# Redesigning a minibinder for a CheX-like domain

The target was a chemotaxis phosphatase CheX-like domain-containing protein from *Caldicellulosiruptor*, and the sequence shown may be just one domain of it.

Target sequence: MIDEVLKIADSVARNILSENFNIEVKGTEESIPELDEFWYSGIVGVLGTIGDLKGRVIIGIDFNLCAHLVRMIYNEDVVTNNDMLEVSYEMFNMIVGNTLVECKNTFSTALRPTPPSIFLGENMLVVSPKIQRKKIEYIFELGKMFIEVGFERGM

Starting minibinder, 69 residues: MLKSLYILHGGDIFSIDLKTYKVYYDGGDVDDVDDDLKVEKLPEQGQIVVTVKLTDDDDDEVTIRVFLD

Predicted structure:
């Protein structure tokens, strides 16, 4: 299930980046995170899932890449931290929302996202409880972005 | 290096000053943030710990730790 969800999220994210921000992915790398924690400097969004599966989505984006997205959307030279939080909130919400809708249409798995909580900072240690997770990392000219999906296996 | 951790949660933007440990909302100093966003100030350990409750289930949490050294 994680593999299928991440594949849909990849397709959705690429479409949003192309249509809304006019940027294309230069490279990708999939991995299975080995630790419950990771260090990040940038913008990190955290969302939960409600419904048939209990899980969460974590999306991160580098400062320089996020600033570029803000400049493209607002057409402004000066980018504030509030701007980056707001654009990230909208983008992460679109990615997860559209992904979960497609999951329902494809697999009959009814999931709804919680609203994103967005963190902007340096040297953040992001700690998530142990769940099975898979991550895709995107490489752009100006920086990196990642999407990490995880679901609890209760029964 | 950023002087603050910035958080968008529940439609609001908060900041936490990494030197004073003060939490700011809408430009003002506040004592606390929200029911489902918990801020722990650990000055003796040089840390600020923010916990996000994702659902009403206590096990649905993600923690952000920021180290001040």
């Amino acid at each position: 299930m994680i593999d299928e969800v991440l594949k849909i999220a990849d397709s959705v994210a690429r479409n949003i980046l192309s249509e809304n921000f006019n940027i294309e992915v230069k490279g990708t790398e999939e991995s299975i995170p080995e630790l419950d924690e990771f260090w990040y400097s940038g913008i990190v969004g955290v969302l939960g899932t409600i419904g048939d599966l209990k899980g969460r989505v974590i999306i991160g984006i580098d400062f320089n890449l996020c600033a570029h997205l803000v400049r493209m959307i607002y057409n402004e030279d000066v980018v504030t931290n509030n701007d980056m939080l707001e654009v990230s909130y909208e983008m992460f919400n679109m990615i997860v929302g559209n992904t979960l809708v497609e999951c329902k249409n494809t697999f009959s798995t009814a999931l709804r996202p919680t609203p994103p909580s967005i963190f902007l900072g340096e040297n953040m240690l992001v700690v998530s409880p142990k769940i099975q997770r898979k991550k895709i990392e995107y490489i752009f000219e100006l920086g990196k972005m990642f999407i990490e999906v995880g679901f609890e296996r209760g029964m | 290096m950023l002087k603050s951790l910035y958080i968008l949660h529940g439609g609001d933007i908060f900041s936490i000053d990494l030197k004073t440990y003060k939490v700011y909302y809408d430009g003002g100093d506040v004592d606390d943030v929200d029911d489902d966003l918990k801020v722990e100030k650990l000055p003796e350990q040089g840390q600020i710990v923010v916990t996000v409750k994702l659902t009403d289930d206590d096990d649905d949490e993600v923690t952000i730790r920021v180290f001040l050294d």

All structures and outcomes here were computed, and none rests on a binding measurement.

## The site

The starting binder paired two of its strands with the target's backbone: Tyr6 and Leu8 hydrogen-bonded to target Leu120 and Ile118, and Thr63 and Arg65 to target Val127 and Leu125. Binder side chains covered a nonpolar surface around target Phe119, Met124 and Val46, while others reached a helix bearing target Leu85 and Tyr89. A binder loop carrying Leu54, Asp57 and Asp60 lay beside target Lys54 and Arg56.

Each candidate changed the working design, meaning the best binder so far, and was compared with it.

## Candidate 1: L54P and E61H

When L54P and E61H were introduced, predicted binding held steady, and the working design was retained. Leucine at loop position 54 had rested against target Val46, Gly48 and Arg56. The compact proline kept only Val46, but formed a backbone hydrogen bond to target Thr114. Position 61 remained peripheral, and binder Asp60 lost its salt bridge to target Lys54. Gains and losses may have cancelled.

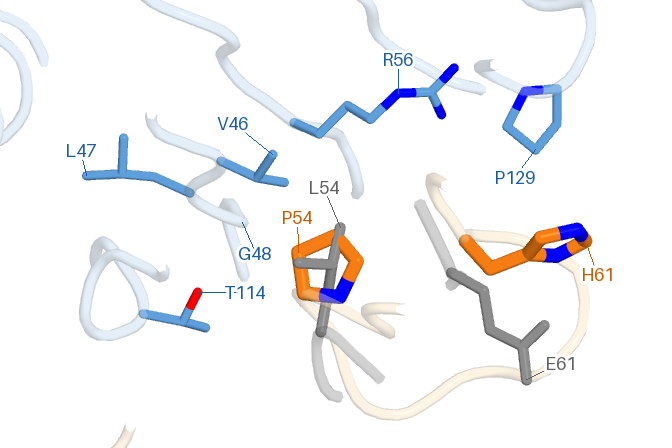
L54P and E61H near target Val46, Arg56 and Pro129, with old side chains in gray, new ones in orange and target residues in blue. These views use one predicted model apiece and draw its polar contacts as dashes; some don't hold up in repeat predictions, and the text doesn't count them.

## Candidate 2: L37E and L54V

The model estimated that L37E with L54V diminished binding, so neither was kept. Binder Leu37, in the fourth strand, had grazed target Phe119, whereas glutamate made no lasting contact. Val54 held target Val46 and Arg56 and hydrogen-bonded through its backbone to Thr114, but lost Gly48. A charge beside the nonpolar patch may have been unfavorable.

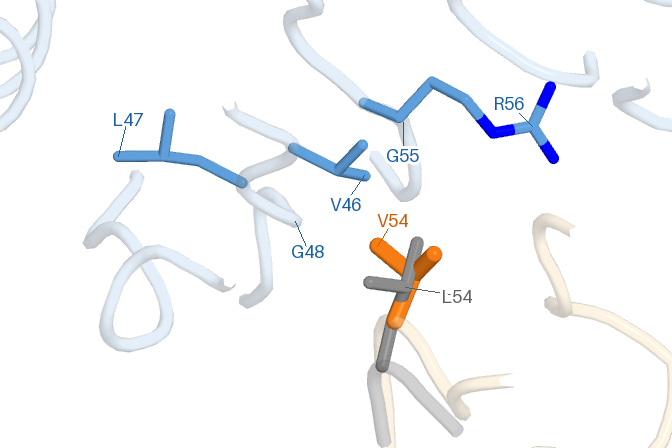
L54V beside target Val46, Gly48 and Arg56.

## Candidate 3: M1S and L5F

Compared with the working design, M1S and L5F produced tighter predicted binding, and both were carried forward. Position 1 only brushed target Glu122 before and after. In the first strand, Leu5 had packed against target Met124 alone, while phenylalanine also reached Phe119 and Leu120. Binder Phe67 gained a backbone hydrogen bond to target Asn123, although a few contacts elsewhere lapsed. The broad ring's coverage of nonpolar surface was the likeliest explanation, but it was not tested alone.

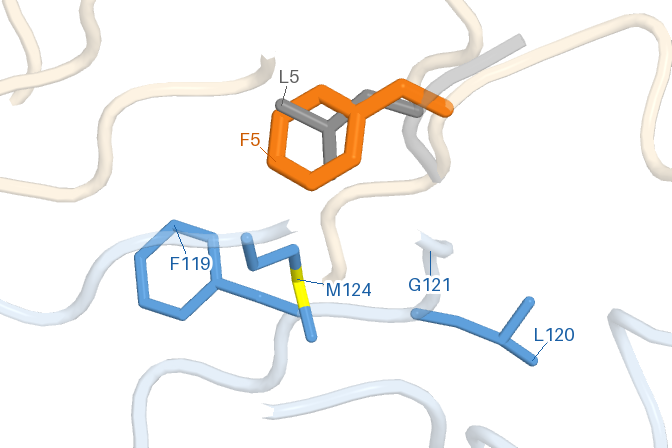
L5F beside target Phe119, Leu120 and Met124.

## Candidate 4: I7R and R65D

In the calculations, I7R with R65D appeared to compromise binding severely, and the pair was discarded. Arg7 still lay against target Phe119, but brought a charge where isoleucine had been nonpolar. In the sixth strand, Asp65 kept the backbone bond to target Leu125 without the packing that arginine's long side chain had supplied. Binder Phe5 and Leu8 also lost packing on target Leu120 and Ile118, respectively, suggesting a wider disturbance.

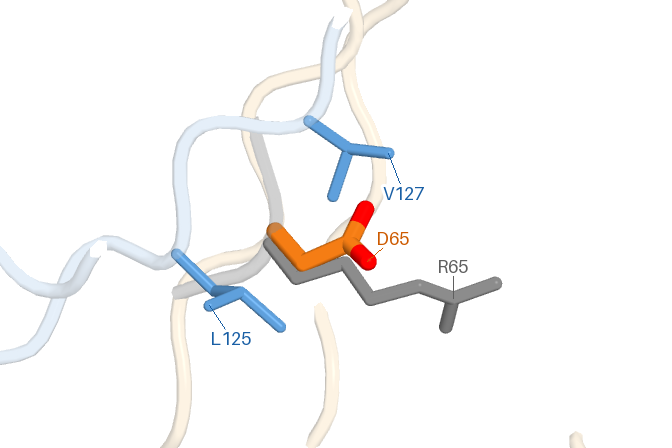
R65D beside target Leu125 and Val127.

## Candidate 5: L2A, D60T and F67M

With L2A, D60T and F67M in place, predicted binding declined, and the working design stood. Binder Leu2 had contacted target Phe63, Gly121 and Glu122; alanine held none of them. Thr60 exchanged a salt bridge with target Arg56 and packing on Lys54 for a hydrogen bond to Glu152. Met67 retained target Trp39 but lost Leu125. Any of these losses could have contributed.

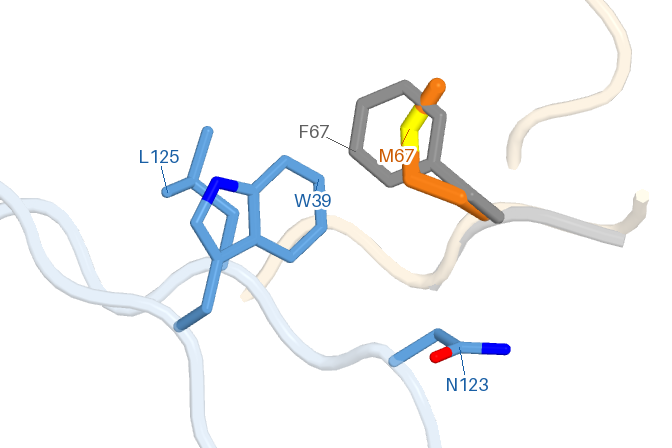
F67M beside target Trp39, Asn123 and Leu125.

## Candidate 6: Y6W, L54V and E61I

The model estimated that Y6W, L54V and E61I left binding about unchanged, and they were not adopted. Trp6 reproduced tyrosine's packing on target Asn81, Leu85 and Leu120, so a larger ring seemed acceptable. Val54 kept only Val46 of leucine's four target partners, but added the backbone bond to Thr114. Ile61 remained marginal. Valine's tolerance here pointed tentatively to L37E as the liability in candidate 2.

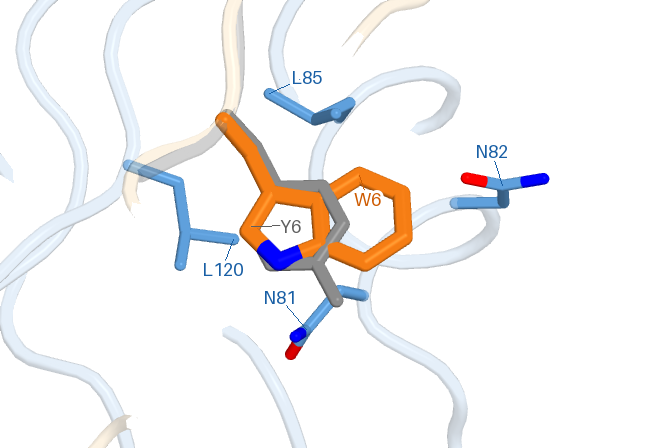
Y6W beside target Asn81, Leu85 and Leu120.

## Candidate 7: L2F, Y6H and F67I

Relative to the working design, L2F, Y6H and F67I gave looser predicted binding and were dropped. Phe2, like alanine earlier, made no stable target contact, suggesting that leucine's shape mattered. The smaller, more polar His6 hydrogen-bonded to target Asn81 but no longer covered Leu85. Ile67 kept target Trp39 and lost Leu125, as methionine had.

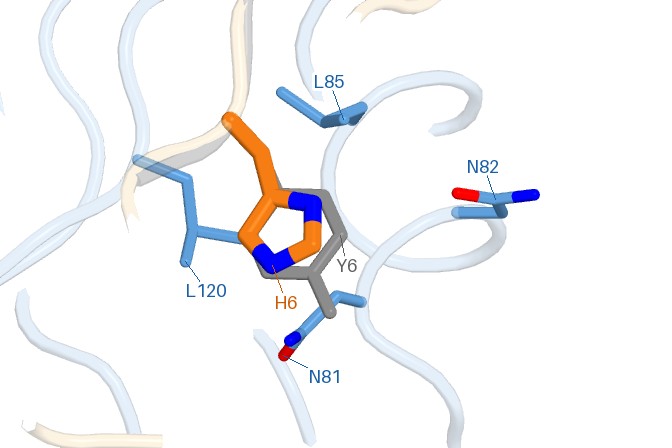
Y6H beside target Asn81, Leu85 and Leu120.

## Candidate 8: S1L and L54Q

S1L together with L54Q appeared to weaken binding in the model, so both were set aside. Leu1 merely skimmed target Glu122, as serine had. Gln54 kept target Gly48, reached Ile50 and hydrogen-bonded to the backbone of Thr49, but left Val46, Leu47 and Arg56. The polar contact probably failed to repay the lost nonpolar packing.

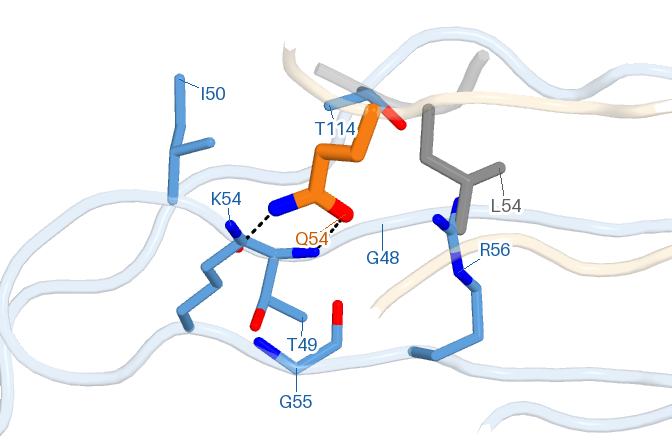
L54Q near target Gly48, Thr49 and Ile50.

## Candidate 9: D35P, E61V, T63I and L68V

When D35P, E61V, T63I and L68V were introduced, predicted binding improved, and all four entered the working design. Positions 35 and 68 had no persistent target contact, Val61 stayed peripheral, and Ile63 preserved the backbone bond to target Val127. Binder Val62 gained packing on target Arg56 and Ile58, while binder Leu54 lost Val46 and Gly48. These contacts did not clearly explain the gain. Valine and isoleucine favor strands, so they may have steadied the binder's pairing edge.

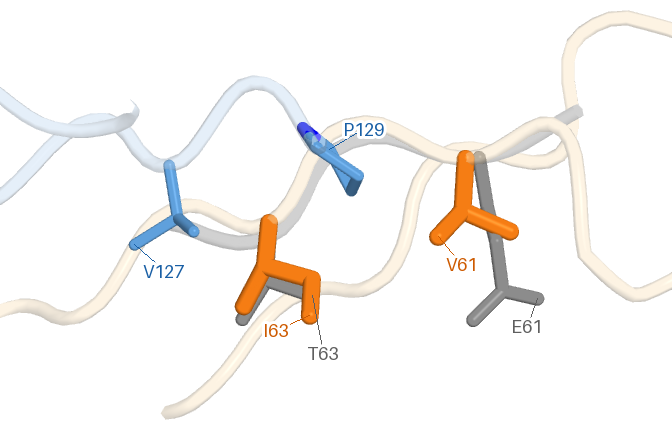
T63I and E61V beside target Val127 and Pro129.

## Candidate 10: K3E, V23L and V52A

The model estimated that K3E, V23L and V52A boosted binding, and this became the working design. Positions 3 and 23 stayed out of steady contact. In the fifth strand, Val52 had packed on target Phe119, whereas alanine only grazed it and Val46. Nearby, binder Leu54 gained target Leu47 and Gly48 and a backbone bond to Thr114. The smaller residue may have let that loop settle, though the three changes were not separated.

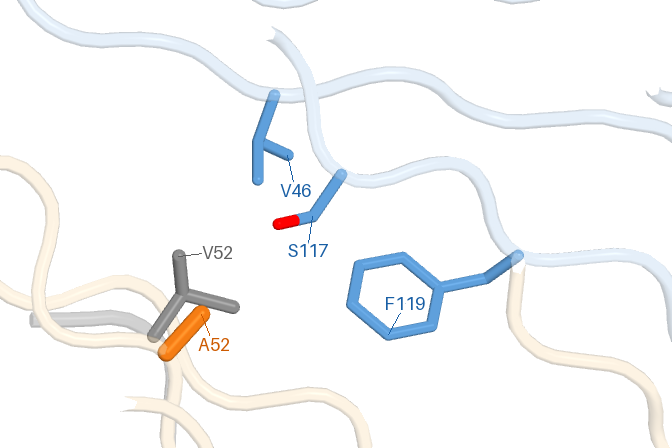
V52A near target Val46, Ser117 and Phe119.

## Candidate 11: L8V, L37F, L54Y and T55W

Against the working design, L8V, L37F, L54Y and T55W yielded weaker predicted binding, and none was kept. Val8 retained leucine's partners, and Phe37 added target Ser117 to Phe119. Tyr54 hydrogen-bonded to target Ser117 and the Val46 backbone, but left Leu47, Gly48 and Arg56. Trp55 moved from target Ile50 to Lys54 and Gly55. Two bulky rings may have displaced the binder loop.

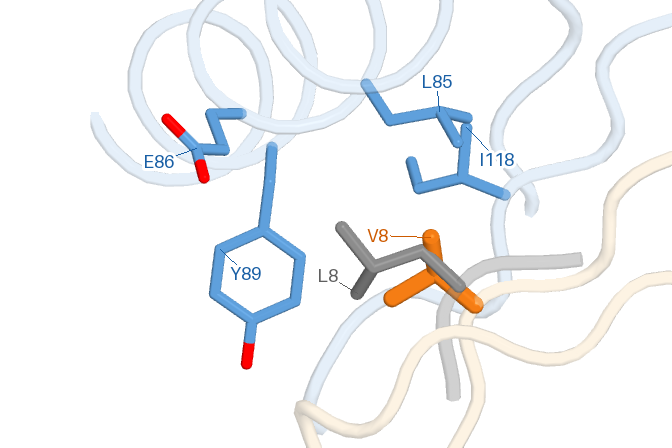
L8V beside target Leu85, Tyr89 and Ile118.

## Candidate 12: A52N and L54S

By the calculations, A52N with L54S appeared to impair binding, and the pair was rejected. Asn52 engaged more than alanine had, packing on target Val46 and hydrogen-bonding to Ser117. Ser54, however, gave up leucine's packing and scarcely reached target Gly48 and Thr114. Neighboring binder residues also lost contacts, so the loop probably needed more nonpolar bulk than serine offered.

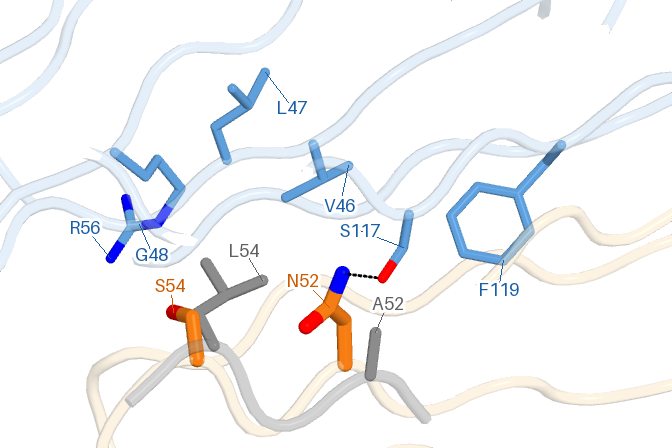
L54S and A52N near target Val46, Gly48 and Ser117.

## Candidate 13: L37I, V62Y, I63W and V66Y

On introducing L37I, V62Y, I63W and V66Y, predicted binding fell sharply, leaving the working design in place. Ile37 lost target Phe119, and Tyr62 lost valine's packing on target Val46. Trp63 kept the backbone bond to target Val127, while the formerly marginal position 66 gained packing on target Gly121 and Met124. Three new aromatic residues in one strand may have crowded the interface.

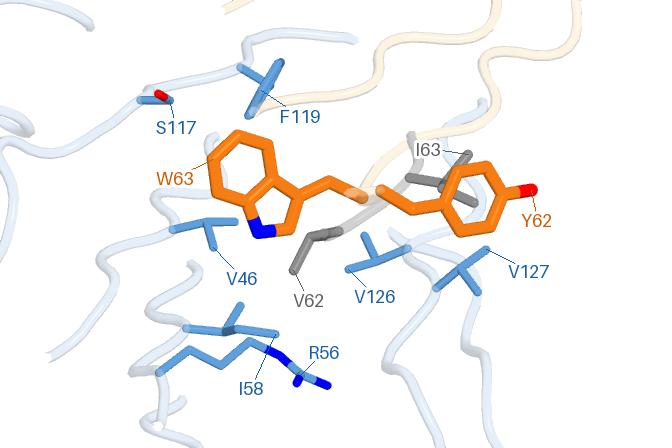
V62Y and I63W near target Val46, Val126 and Val127.

## Candidate 14: I7Y, L8Q and V50I

The model estimated that I7Y, L8Q and V50I reduced binding, so they were not carried forward. Tyr7 and Ile50 both still met target Phe119. Gln8 preserved its backbone bond and its contact with target Tyr89, but lost leucine's packing on Leu85 and Ile118. A polar amide plausibly suited this nonpolar space between helix and strand poorly.

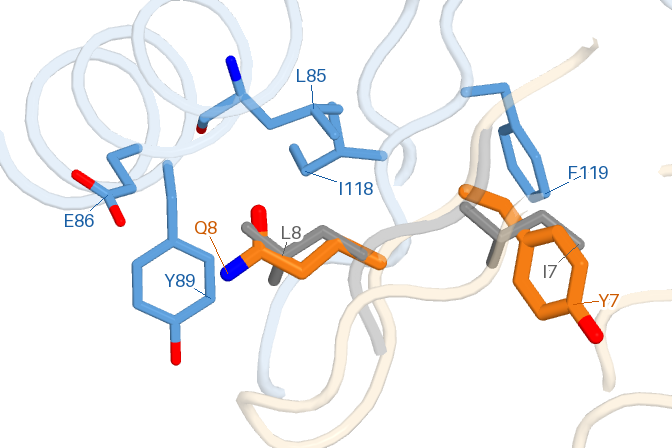
L8Q and I7Y near target Leu85, Tyr89, Ile118 and Phe119.

## Candidate 15: I13T, L37F and I64L

Compared with the working design, I13T, L37F and I64L produced looser predicted binding and were discarded. In the second strand, threonine barely reached target Asn82 and Leu85, where isoleucine had packed. Phe37 again added target Ser117. Leu64 held target Phe119 and Val126 but lost Met124. Thinner packing at positions 13 and 64 was a plausible cause.

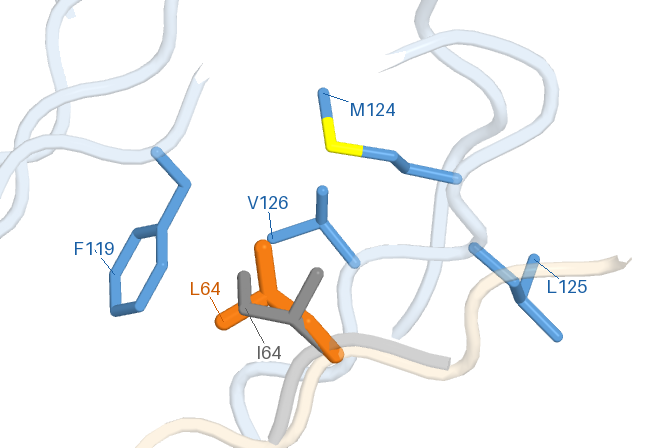
I64L beside target Phe119, Met124 and Val126.

## Candidate 16: S4Y, F5L, I63T and F67I

S4Y, F5L, I63T and F67I appeared to compromise modelled binding heavily, and all were dropped. Position 4 remained marginal, and Thr63 added packing on target Val127. Leu5, however, lost the ring's contacts with target Phe119 and Leu120. Ile67 lost both target Leu125 and the backbone bond to Asn123. Removing both phenylalanines probably loosened the two paired strands together.

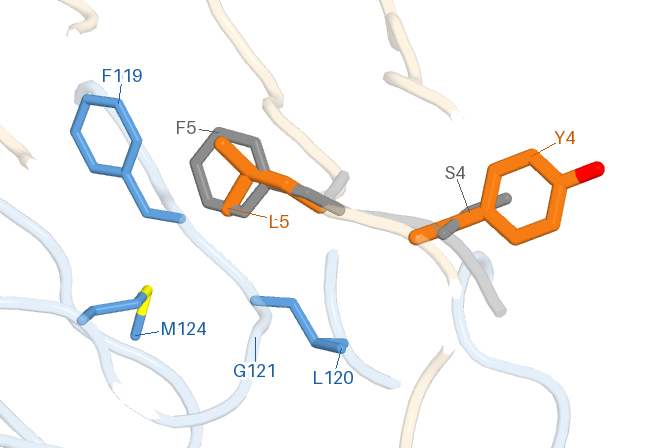
F5L and S4Y near target Phe119, Leu120 and Met124.

## Candidate 17: F5D and D60P

When F5D and D60P were introduced, predicted binding declined, and the working design was kept. Asp5 only skirted the surface that phenylalanine had covered, and placed a negative charge near target Glu122. Pro60 lost contact with target Lys54, although binder Asp58 formed a salt bridge there. Binder Leu2 and Leu37 also lost packing, consistent with Phe5 supporting a nonpolar cluster.

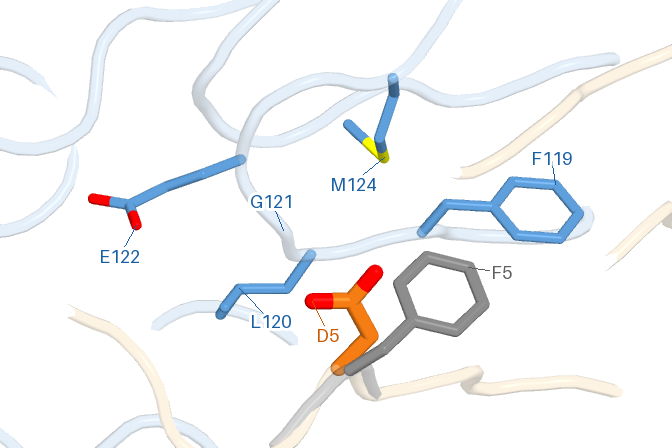
F5D near target Phe119, Glu122 and Met124.

## Candidate 18: L54F, D60A and V66I

The model estimated that L54F, D60A and V66I diminished binding, and none was adopted. Phe54 kept target Arg56 but shifted to Gly55 and Pro129, leaving Val46, Leu47, Gly48 and Thr114. Ala60 lost target Lys54, as did the salt bridge from binder Asp57. Ile66 stayed peripheral. Nonpolar character alone seemed insufficient at position 54.

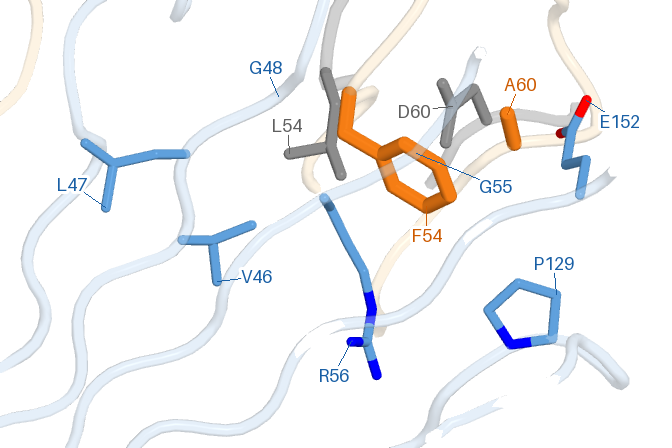
L54F and D60A near target Val46, Gly55, Arg56 and Pro129.

## Candidate 19: I63T and I64V

Relative to the working design, I63T and I64V gave weaker predicted binding and were rejected. Thr63 maintained the backbone bond to target Val127. Val64, one carbon smaller than isoleucine, retained target Phe119 and Met124 but no longer reached Val126. Either that gap or a less stable strand could have been responsible.

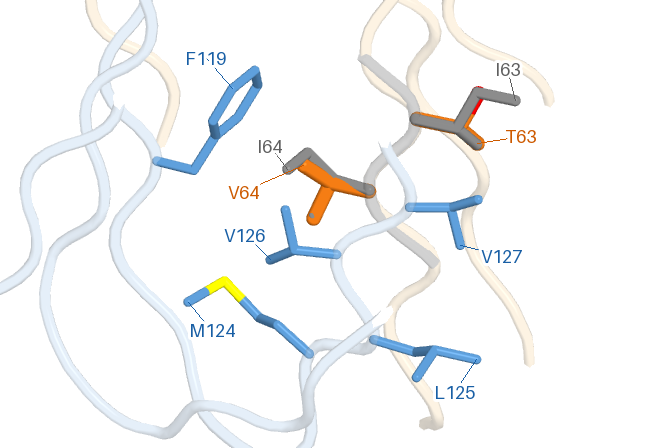
I64V and I63T beside target Phe119, Met124, Val126 and Val127.

## The resulting design

Candidate 10 was the best overall, combining M1S, K3E, L5F, V23L, D35P, V52A, E61V, T63I and L68V. It was predicted to bind far better than the starting design, with a confidently modelled interface.

Final sequence: SLESFYILHGGDIFSIDLKTYKLYYDGGDVDDVDPDLKVEKLPEQGQIVVTAKLTDDDDDVVIIRVFVD

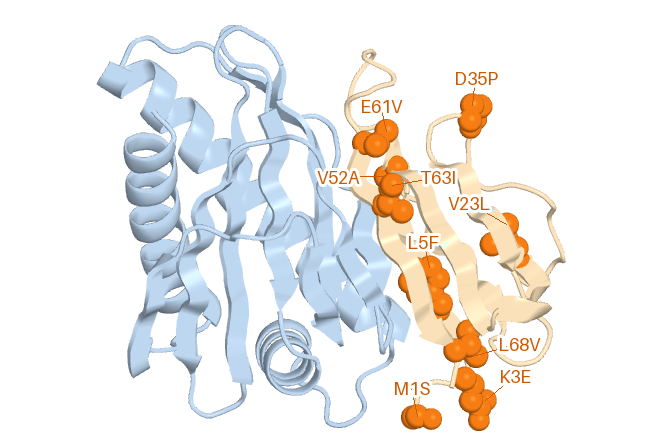
The final complex, with the target in pale blue, the binder in pale orange and side chains that differ from the start as orange spheres.

## What the target wants from a binder

Because changes always came in groups, preferences at single positions remained inferences. The predictions favored two backbone-paired strands, with binder positions 6 and 8 bonded to target Leu120 and Ile118, and positions 63, 65 and 67 to target Val127, Leu125 and Asn123.

Between those strands, they favored nonpolar cover for target Phe119 and Met124, supplied by binder Phe5, Ile7, Leu37, Val50 and Ile64. The target helix suited a large aromatic residue at binder position 6, leucine at 8 and isoleucine at 13. Binder Leu2 and Phe67 covered target Phe63 and Trp39, and Arg65 packed along target Leu125.

Near target Val46, the predictions favored a small residue at binder position 52, valine at 62 and leucine at 54, where proline and valine could also be tolerated. Binder Asp57 offered a complementary charge to target Lys54. They disfavored charges on the nonpolar patch, polar or aromatic residues at position 54, and several new bulky rings in the sixth strand. New side-chain hydrogen bonds repeatedly failed to rescue candidates that had lost nonpolar packing.